Engineer: The target is a bacterial cold-shock protein: MKKLLLIISVLLLTQSALAAKQEYSCDDGKRYCKEMRSCEEAKFYLNQCGVGRLDRDKDGVPCESICR

The starting antibody Fv, numbered sequentially along each chain, is: VH: QVQLPESGPRLVKPSETLSLTCSVSGESVNNRYAWWTWIRQHPGKGLEWIGNIFLTGTTLYSPSLKTRLTISIDTSKNQFYLRLNSATAADTAVYYCARKAGIYLGGIYVTMVIDVWGQGTTVTVSS VL: DIVMTQSPLSLPVTPGEPASISCRSSQSLVDSDGDSRLDWYLQKPGQSPQLLIYLASNRFSGVPDRFSGSGSGTYFTLKISRVEAEDVGVYYCMQDLNRLLTFGQGTKVEIK

Co-folded model of the target and the binder:
């Protein structure tokens, strides 16, 4: 019982820390591929924030130099 | 053909909430290449952008209206909405919904423009 | 806010003659691609607005070639080479540099 609760607590803390590290915001004004530090970030701005210029050929993959 | 009829009460009392619906037909609002837009025009005056919403619920608001403004979207009903709290006579206008969509030339993104407009609905704020 | 200022606000015209409308922005509209993020719209009497020109100088599909746009940075011009009766209405410039859109005050073009 106590070992299972401890494992669950560690997993919950790890998930929270990972989420905080990868959290992006649509409010920071980023709009260009050169401002993206990763493919994950470029996908966030395209898919969540609607920054359509990141997908210039309309294939659903933003910023091809970073995501391919 | 994409059509964007606006609907809602045409008379709103001062201090109450102005609420409008845009019912989109001919296209899904679940479109990652478009933003859904509210614009208004005061009597005898020019156009004023109110705000945009994306299919995810991400919004962009006019700074002058932001504190009173909520735009929302319901992809299952193919509608998006305008709520403007604490209405005053200054909110009397023709309200348009519109689509802001990409222009692609040779399959390549060029820009985003407001390419489809609703017919407009007059809302009067008066006692 | 980026303030857009149009001149003139009223423009009486004679059919067959040219017309020119100017639009000035409070800051440069040049984006990181080098494009000036300035569009022109026309609202004909009793109608919703319609797009004429995008990115300062590109005619939208179906727009007659008597309409032309020019300018860059902070100063822009819309020209109608030969005004027709159907060109009456209110012309608006609009900026979209930062996705927080602002319109000019409008220029009313009417037959004198």
């Amino acid at each position: 019982m106590k070992k299972l609760l401890l494992i669950i607590s560690v997993l919950l803390l790890t998930q929270s820390a990972l989420a905080a590290k990868q959290e992006y915001s649509c409010d920071d004004g980023k709009r260009y591929c050169k401002e993206m530090r990763s493919c994950e970030e470029a996908k966030f701005y395209l898919n969540q924030c609607g920054v359509g210029r990141l997908d210039r050929d309309k294939d659903g993959v933003p910023c091809e130099s970073i995501c391919r | 053909q994409v059509q964007l009829p606006e609907s809602g009460p045409r008379l709103v009392k001062p201090s109450e909430t102005l609420s409008l619906t845009c019912s989109v037909s001919g296209e899904s609002v679940n479109n990652r290449y478009a933003w859904w837009t509210w614009i208004r025009q005061h009597p005898g005056k020019g156009l004023e952008w109110i705000g945009n919403i994306f299919l995810t619920g991400t919004t962009l608001y006019s700074p002058s209206l932001k504190t009173r403004l909520t735009i929302s979207i319901d992809t299952s009903k193919n509608q998006f909405y305008l709520r403007l709290n604490s209405a005053t006579a200054a909110d009397t206008a023709v309200y348009y919904c519109a689509r802001k969509a990409g222009i692609y030339l040779g399959g390549i993104y060029v820009t985003m423009v407001i390419d489809v407009w609703g017919q407009g609905t007059t809302v009067t704020v008066s006692s | 806010d980026i303030v857009m200022t149009q001149s003139p606000l009223s423009l009486p015209v004679t059919p067959g003659e040219p017309a020119s409308i100017s639009c000035r922005s409070s800051q440069s509209l040049v984006d990181s691609d080098g494009d000036s993020r300035l569009d022109w719209y026309l609202q004909k009497p009793g109608q919703s607005p319609q797009l004429l020109i995008y990115l300062a100088s590109n005619r939208f599909s179906g727009v007659p070639d008597r309409f032309s746009g020019s300018g860059s940075g902070t100063y822009f011009t819309l020209k109608i080479s030969r005004v027709e009766a159907e060109d009456v209405g209110v012309y608006y410039c609009m900026q979209d540099l930062n996705r927080l859109l602002t319109f000019g005050q409008g220029t009313k073009v009417e037959i004198k």

Analyst: All structures and binding outcomes here are computed, not measured.

Engineer: What does VH G102N do in CDR-H3?

Analyst: It is predicted to bind better and becomes the current lead. Glycine had no steady contact, while asparagine just grazes target G52. So small a contact hardly explains the gain, though replacing glycine may also steady the loop.

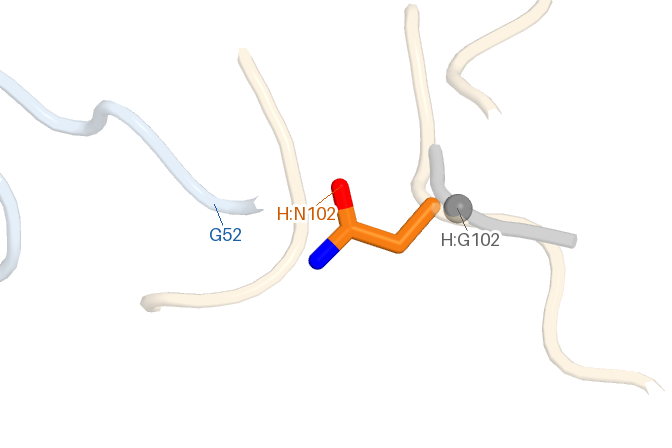
VH G102N beside target G52, with the old side chain gray, the new one orange and target residues blue. Each close-up shows one of several predicted models, with close polar atoms joined by dashes; the text follows the consensus of the predictions, so the two can differ.

Engineer: And VH K100R with L105V, in the same loop?

Analyst: Computed binding is about the same, so the lead stays. Neither position holds a steady target contact before or after, and both substitutions conserve the side chain's character.

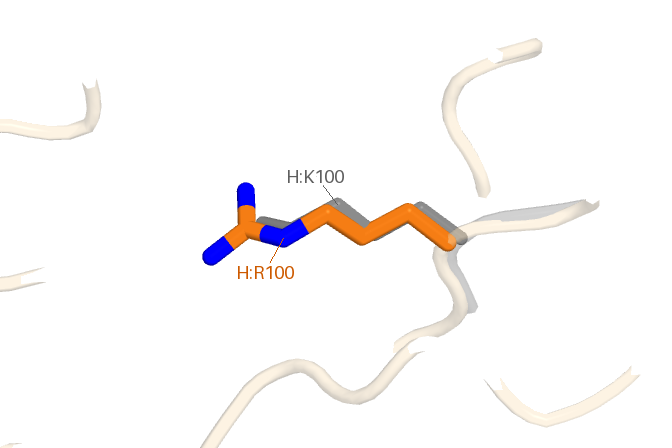
VH K100R, with no target residue near enough to draw.

Engineer: What about VH R32H in CDR-H1 with VH F54Y in CDR-H2?

Analyst: That pair is predicted to bind far worse. Histidine loses the arginine's hydrogen bond to target N47, while tyrosine lies against target Q48, C49 and G50 as phenylalanine did. The lost bond or the added hydroxyl could be responsible.

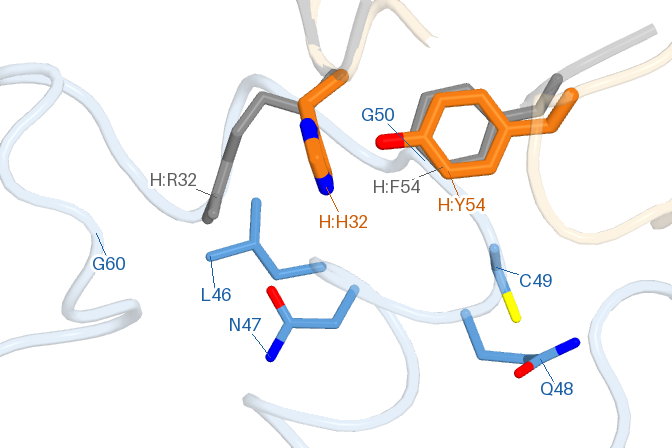
VH F54Y and R32H with target L46 through G50 and G60.

Engineer: How does VH F54I fare alone?

Analyst: Computed binding drops sharply. Phenylalanine covered target Q48 through G50, but the isoleucine variant cannot be placed reliably. A branched side chain may be a poor substitute for a flat ring on this stretch, where glycine leaves the backbone accessible.

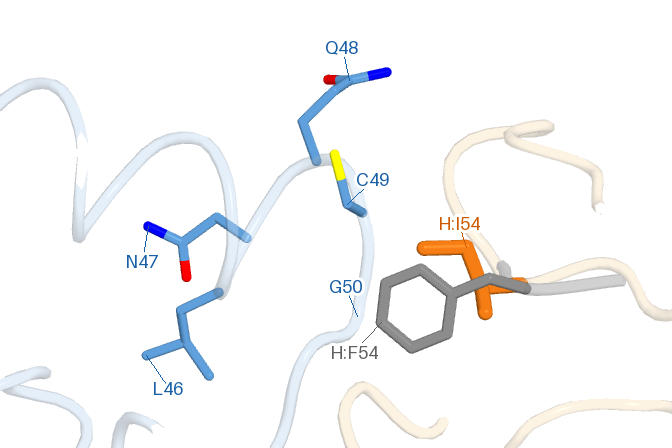
VH F54I with target L46 through G50.

Engineer: And a larger ring, VH F54W?

Analyst: It is a poorer predicted binder, though less severely so. Tryptophan keeps target C49 and G50 and hydrogen-bonds to the N47 backbone, but gives up packing on Q48. Ring size and fit seem to matter more than the extra bond.

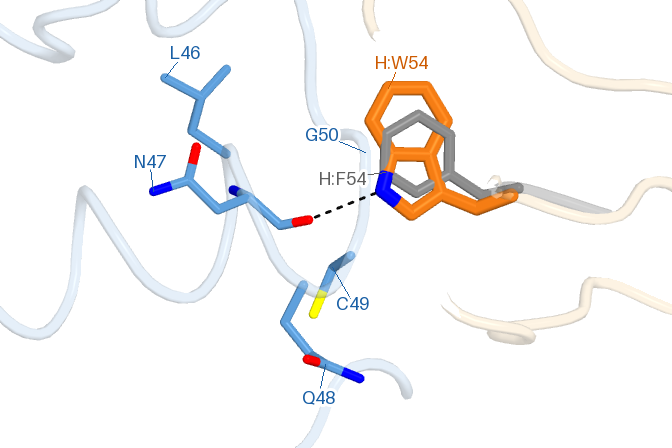
VH F54W with target L46 through G50.

Engineer: Suppose VH F54Q comes with VH G107R in CDR-H3?

Analyst: Together they are predicted to be very harmful. The lead has its ring on target Q48 through G50 and its glycine brushing target R56 and D57. The variant's pose is too uncertain to give new contacts or to apportion blame.

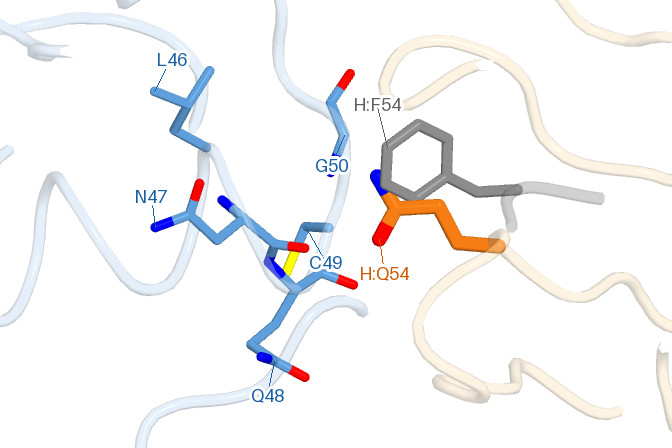
VH F54Q with target L46 through G50.

Engineer: On the light chain, what does VL D33Q do in CDR-L1?

Analyst: It is predicted to bind much worse. Aspartate formed salt bridges with target R53 and R56, whereas neutral glutamine only skims target Y32 and R53. VH I108 also loses contact with target D57. This basic patch appears to need a negative partner.

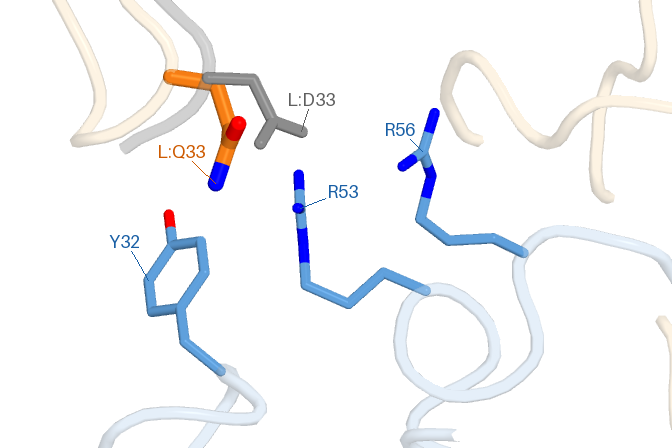
VL D33Q with target Y32, R53 and R56.

Engineer: And nearby VL D31I?

Analyst: Computed binding falls a long way. This aspartate also paired with target R53, which isoleucine cannot do. No trustworthy pose emerges, so the lost charge is a likely cause but an unconfirmed one.

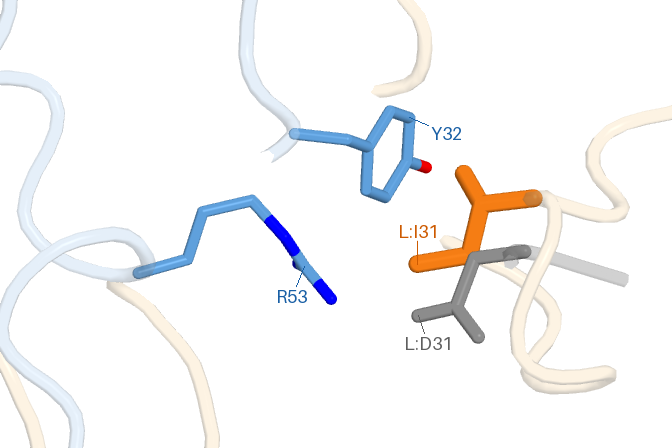
VL D31I with target Y32 and R53.

Engineer: What follows from VL S32L, plus VL N98L in CDR-L3?

Analyst: The pair is predicted to be harmless but no help, and is not kept. VL L32 rests on target Y32 as serine did, and VL L98, like asparagine, scarcely reaches target R31. VL D33 gains packing on target Y32, without evident benefit.

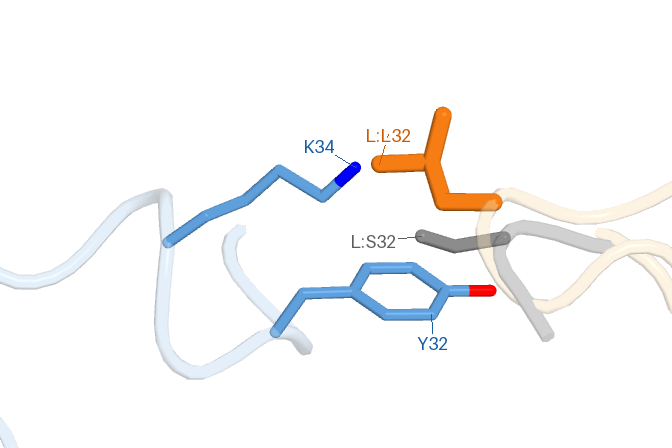
VL S32L with target Y32 and K34.

Engineer: How about VH G107R with VL R99Y in CDR-L3?

Analyst: That makes a far poorer predicted binder. VH R107 hydrogen-bonds to the backbone of target D57 and K58, where glycine made only glancing contact, but VH I108 leaves D57. VL Y99 keeps target R31 and adds V51, yet loses the arginine's bond to the C49 backbone. The new contacts apparently fail to compensate, and either substitution could be at fault.

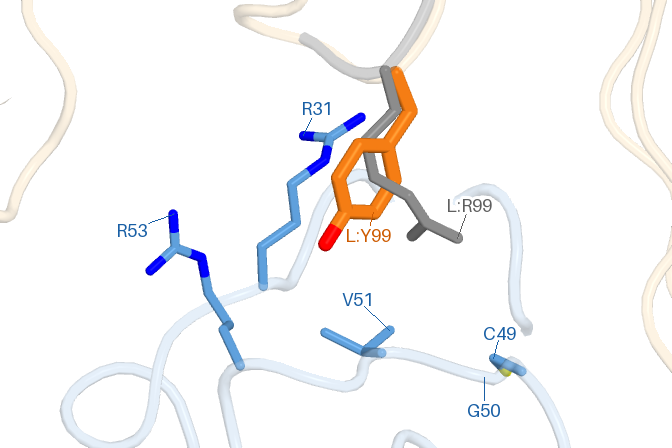
VL R99Y with target R31, C49, G50, V51 and R53.

Engineer: The next step is VH Y104F, in CDR-H3. What happens?

Analyst: It is predicted to be very harmful. Both rings lie against target K58, so the contacts do not explain it. Only the hydroxyl is removed, which suggests a polar role they miss.

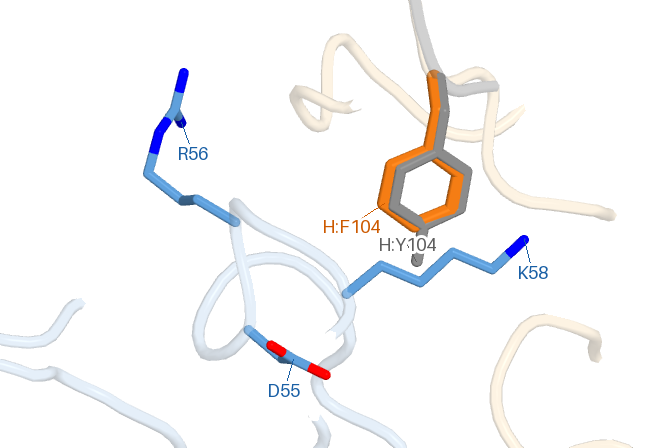
VH Y104F with target D55, R56 and K58.

Engineer: And VH W35I in CDR-H1 together with VH Y104S?

Analyst: Computed binding goes down. Tryptophan packed on target G50 and bonded to its backbone, while isoleucine merely grazes target C49. Serine hardly reaches target K58. The pose shifts, with VH Y33 trading target K58 for G52 and D55, VH F54 trading C49 for N47, and VH T56 losing its bond to Q48. That rearrangement may be why the drop is milder than with Y104F.

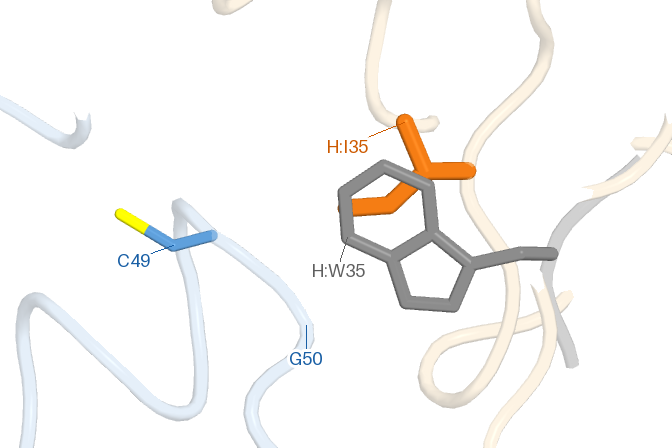
VH W35I with target C49 and G50.

Engineer: What does VH T56I do in CDR-H2?

Analyst: The variant is predicted to bind far worse. Threonine packed on target Q48 and hydrogen-bonded to its backbone, but isoleucine, lacking a hydroxyl, makes no steady contact. Elsewhere, VH W35 slips from target G50 to C49, and VL D31 swaps its R53 salt bridge for a bond to target Y32. The threonine may help hold the interface in register.

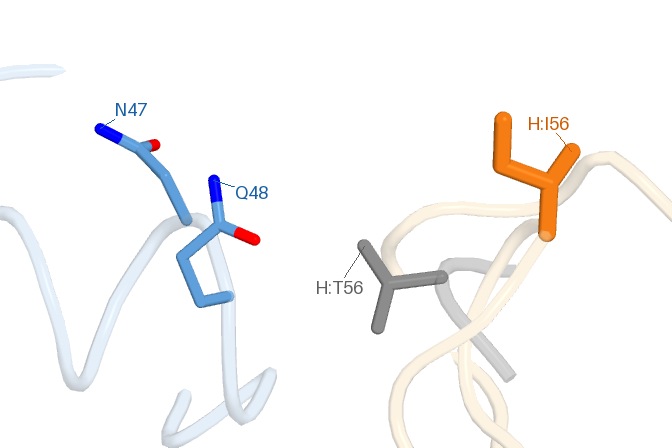
VH T56I with target N47 and Q48.

Engineer: What about VL S32M with VL R37L, both in CDR-L1?

Analyst: This is a better predicted binder and becomes the current lead, retaining VH G102N. Methionine keeps serine's contact with target Y32 and extends to target E35. Leucine makes no steady contact, but removes a positive charge close to target R53. VL D31 also gains a hydrogen bond to target Y32. Wider packing and less repulsion are both plausible causes, and this step cannot separate them.

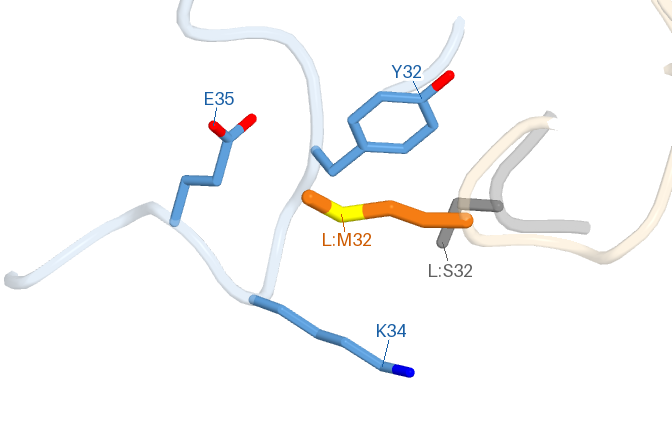
VL S32M with target Y32, K34 and E35.

Engineer: And VH F54Q paired with VL D96W in CDR-L3?

Analyst: Computed binding goes down steeply, with no dependable pose to inspect. VL D96 had no steady contact, whereas VH F54 covered target Q48 through G50. Losing that ring fits the earlier results, though the bulky tryptophan could contribute.

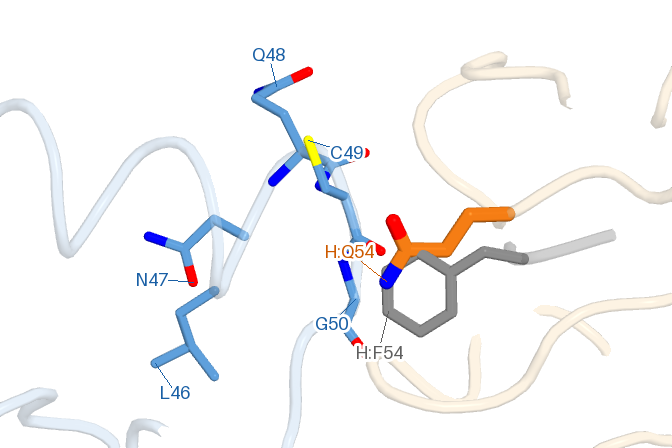
VH F54Q with target L46 through G50.

Engineer: How does VH Y109D fare in CDR-H3?

Analyst: It is a much poorer predicted binder. Tyrosine spanned target G52, R53 and R56. Aspartate keeps the packing and backbone-to-backbone bond with R56 but loses the other two, and a bond gained between VH R32 and target N47 does not rescue it. Even beside arginines, broad ring coverage seems worth more here than negative charge.

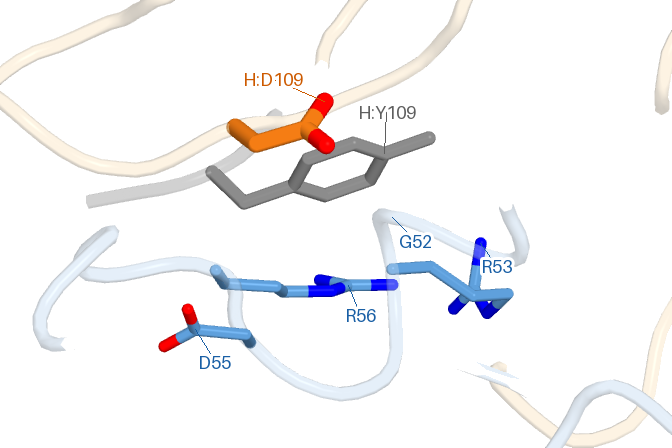
VH Y109D with target G52, R53, D55 and R56.

Engineer: What about VH T58V in CDR-H2 with VH M112D in CDR-H3?

Analyst: The pair is predicted to be helpful and becomes the current lead. Valine stays against target C26 but gives up threonine's bond to the Q48 backbone. Neither residue at VH 112 has a steady contact. VH Y104 gains a bond to the target D55 backbone and VL D33 packs on target Y32, while VH I108 loses D57 and VL R99 its bond to C49. The gain may be indirect, and neither substitution can be credited alone.

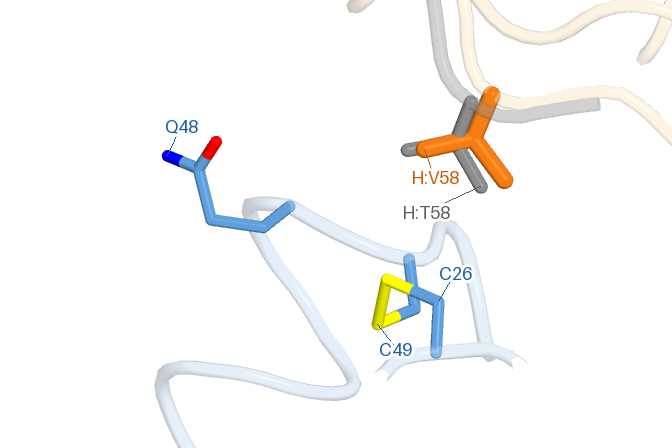
VH T58V with target C26, Q48 and C49.

Engineer: Which design is best overall?

Analyst: That one, carrying VH T58V, G102N and M112D with VL S32M and R37L. It is predicted to bind far better than the start, with a confidently modelled interface.

Its sequence is: VH: QVQLPESGPRLVKPSETLSLTCSVSGESVNNRYAWWTWIRQHPGKGLEWIGNIFLTGVTLYSPSLKTRLTISIDTSKNQFYLRLNSATAADTAVYYCARKANIYLGGIYVTDVIDVWGQGTTVTVSS VL: DIVMTQSPLSLPVTPGEPASISCRSSQSLVDMDGDSLLDWYLQKPGQSPQLLIYLASNRFSGVPDRFSGSGSGTYFTLKISRVEAEDVGVYYCMQDLNRLLTFGQGTKVEIK

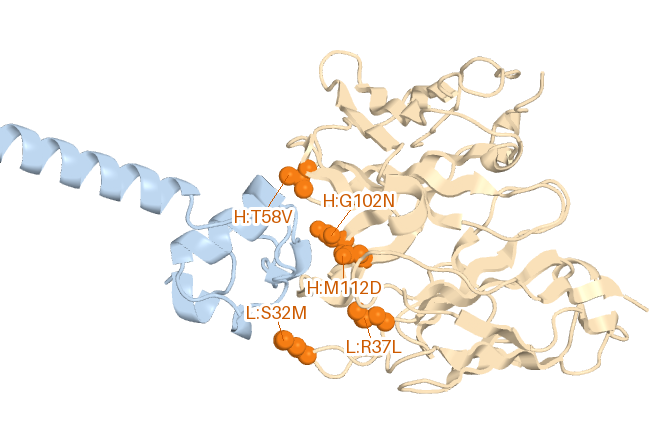
The final complex, with the target pale blue, the binder pale orange and side chains that differ from the start as orange spheres.

Engineer: So what does this target want from a binder?

Analyst: Along target Q48 through G50, the predictions favor phenylalanine at VH 54 and a hydrogen-bonding threonine at VH 56. Tryptophan at VH 35 supplies another backbone bond, though it is never changed alone. From target G52 to K58, they favor tyrosines at VH 104 and 109, for a hydroxyl and broad ring coverage respectively. Target R53 is best met by aspartates at VL 31 and 33.

Asparagine at VH 102 is favored alone, while VL M32 with L37 and VH V58 with D112 are supported only as pairs. The predictions argue against neutralizing the two CDR-L1 aspartates, replacing the key rings even with close relatives, or trading the VH T56 hydroxyl for hydrophobic bulk.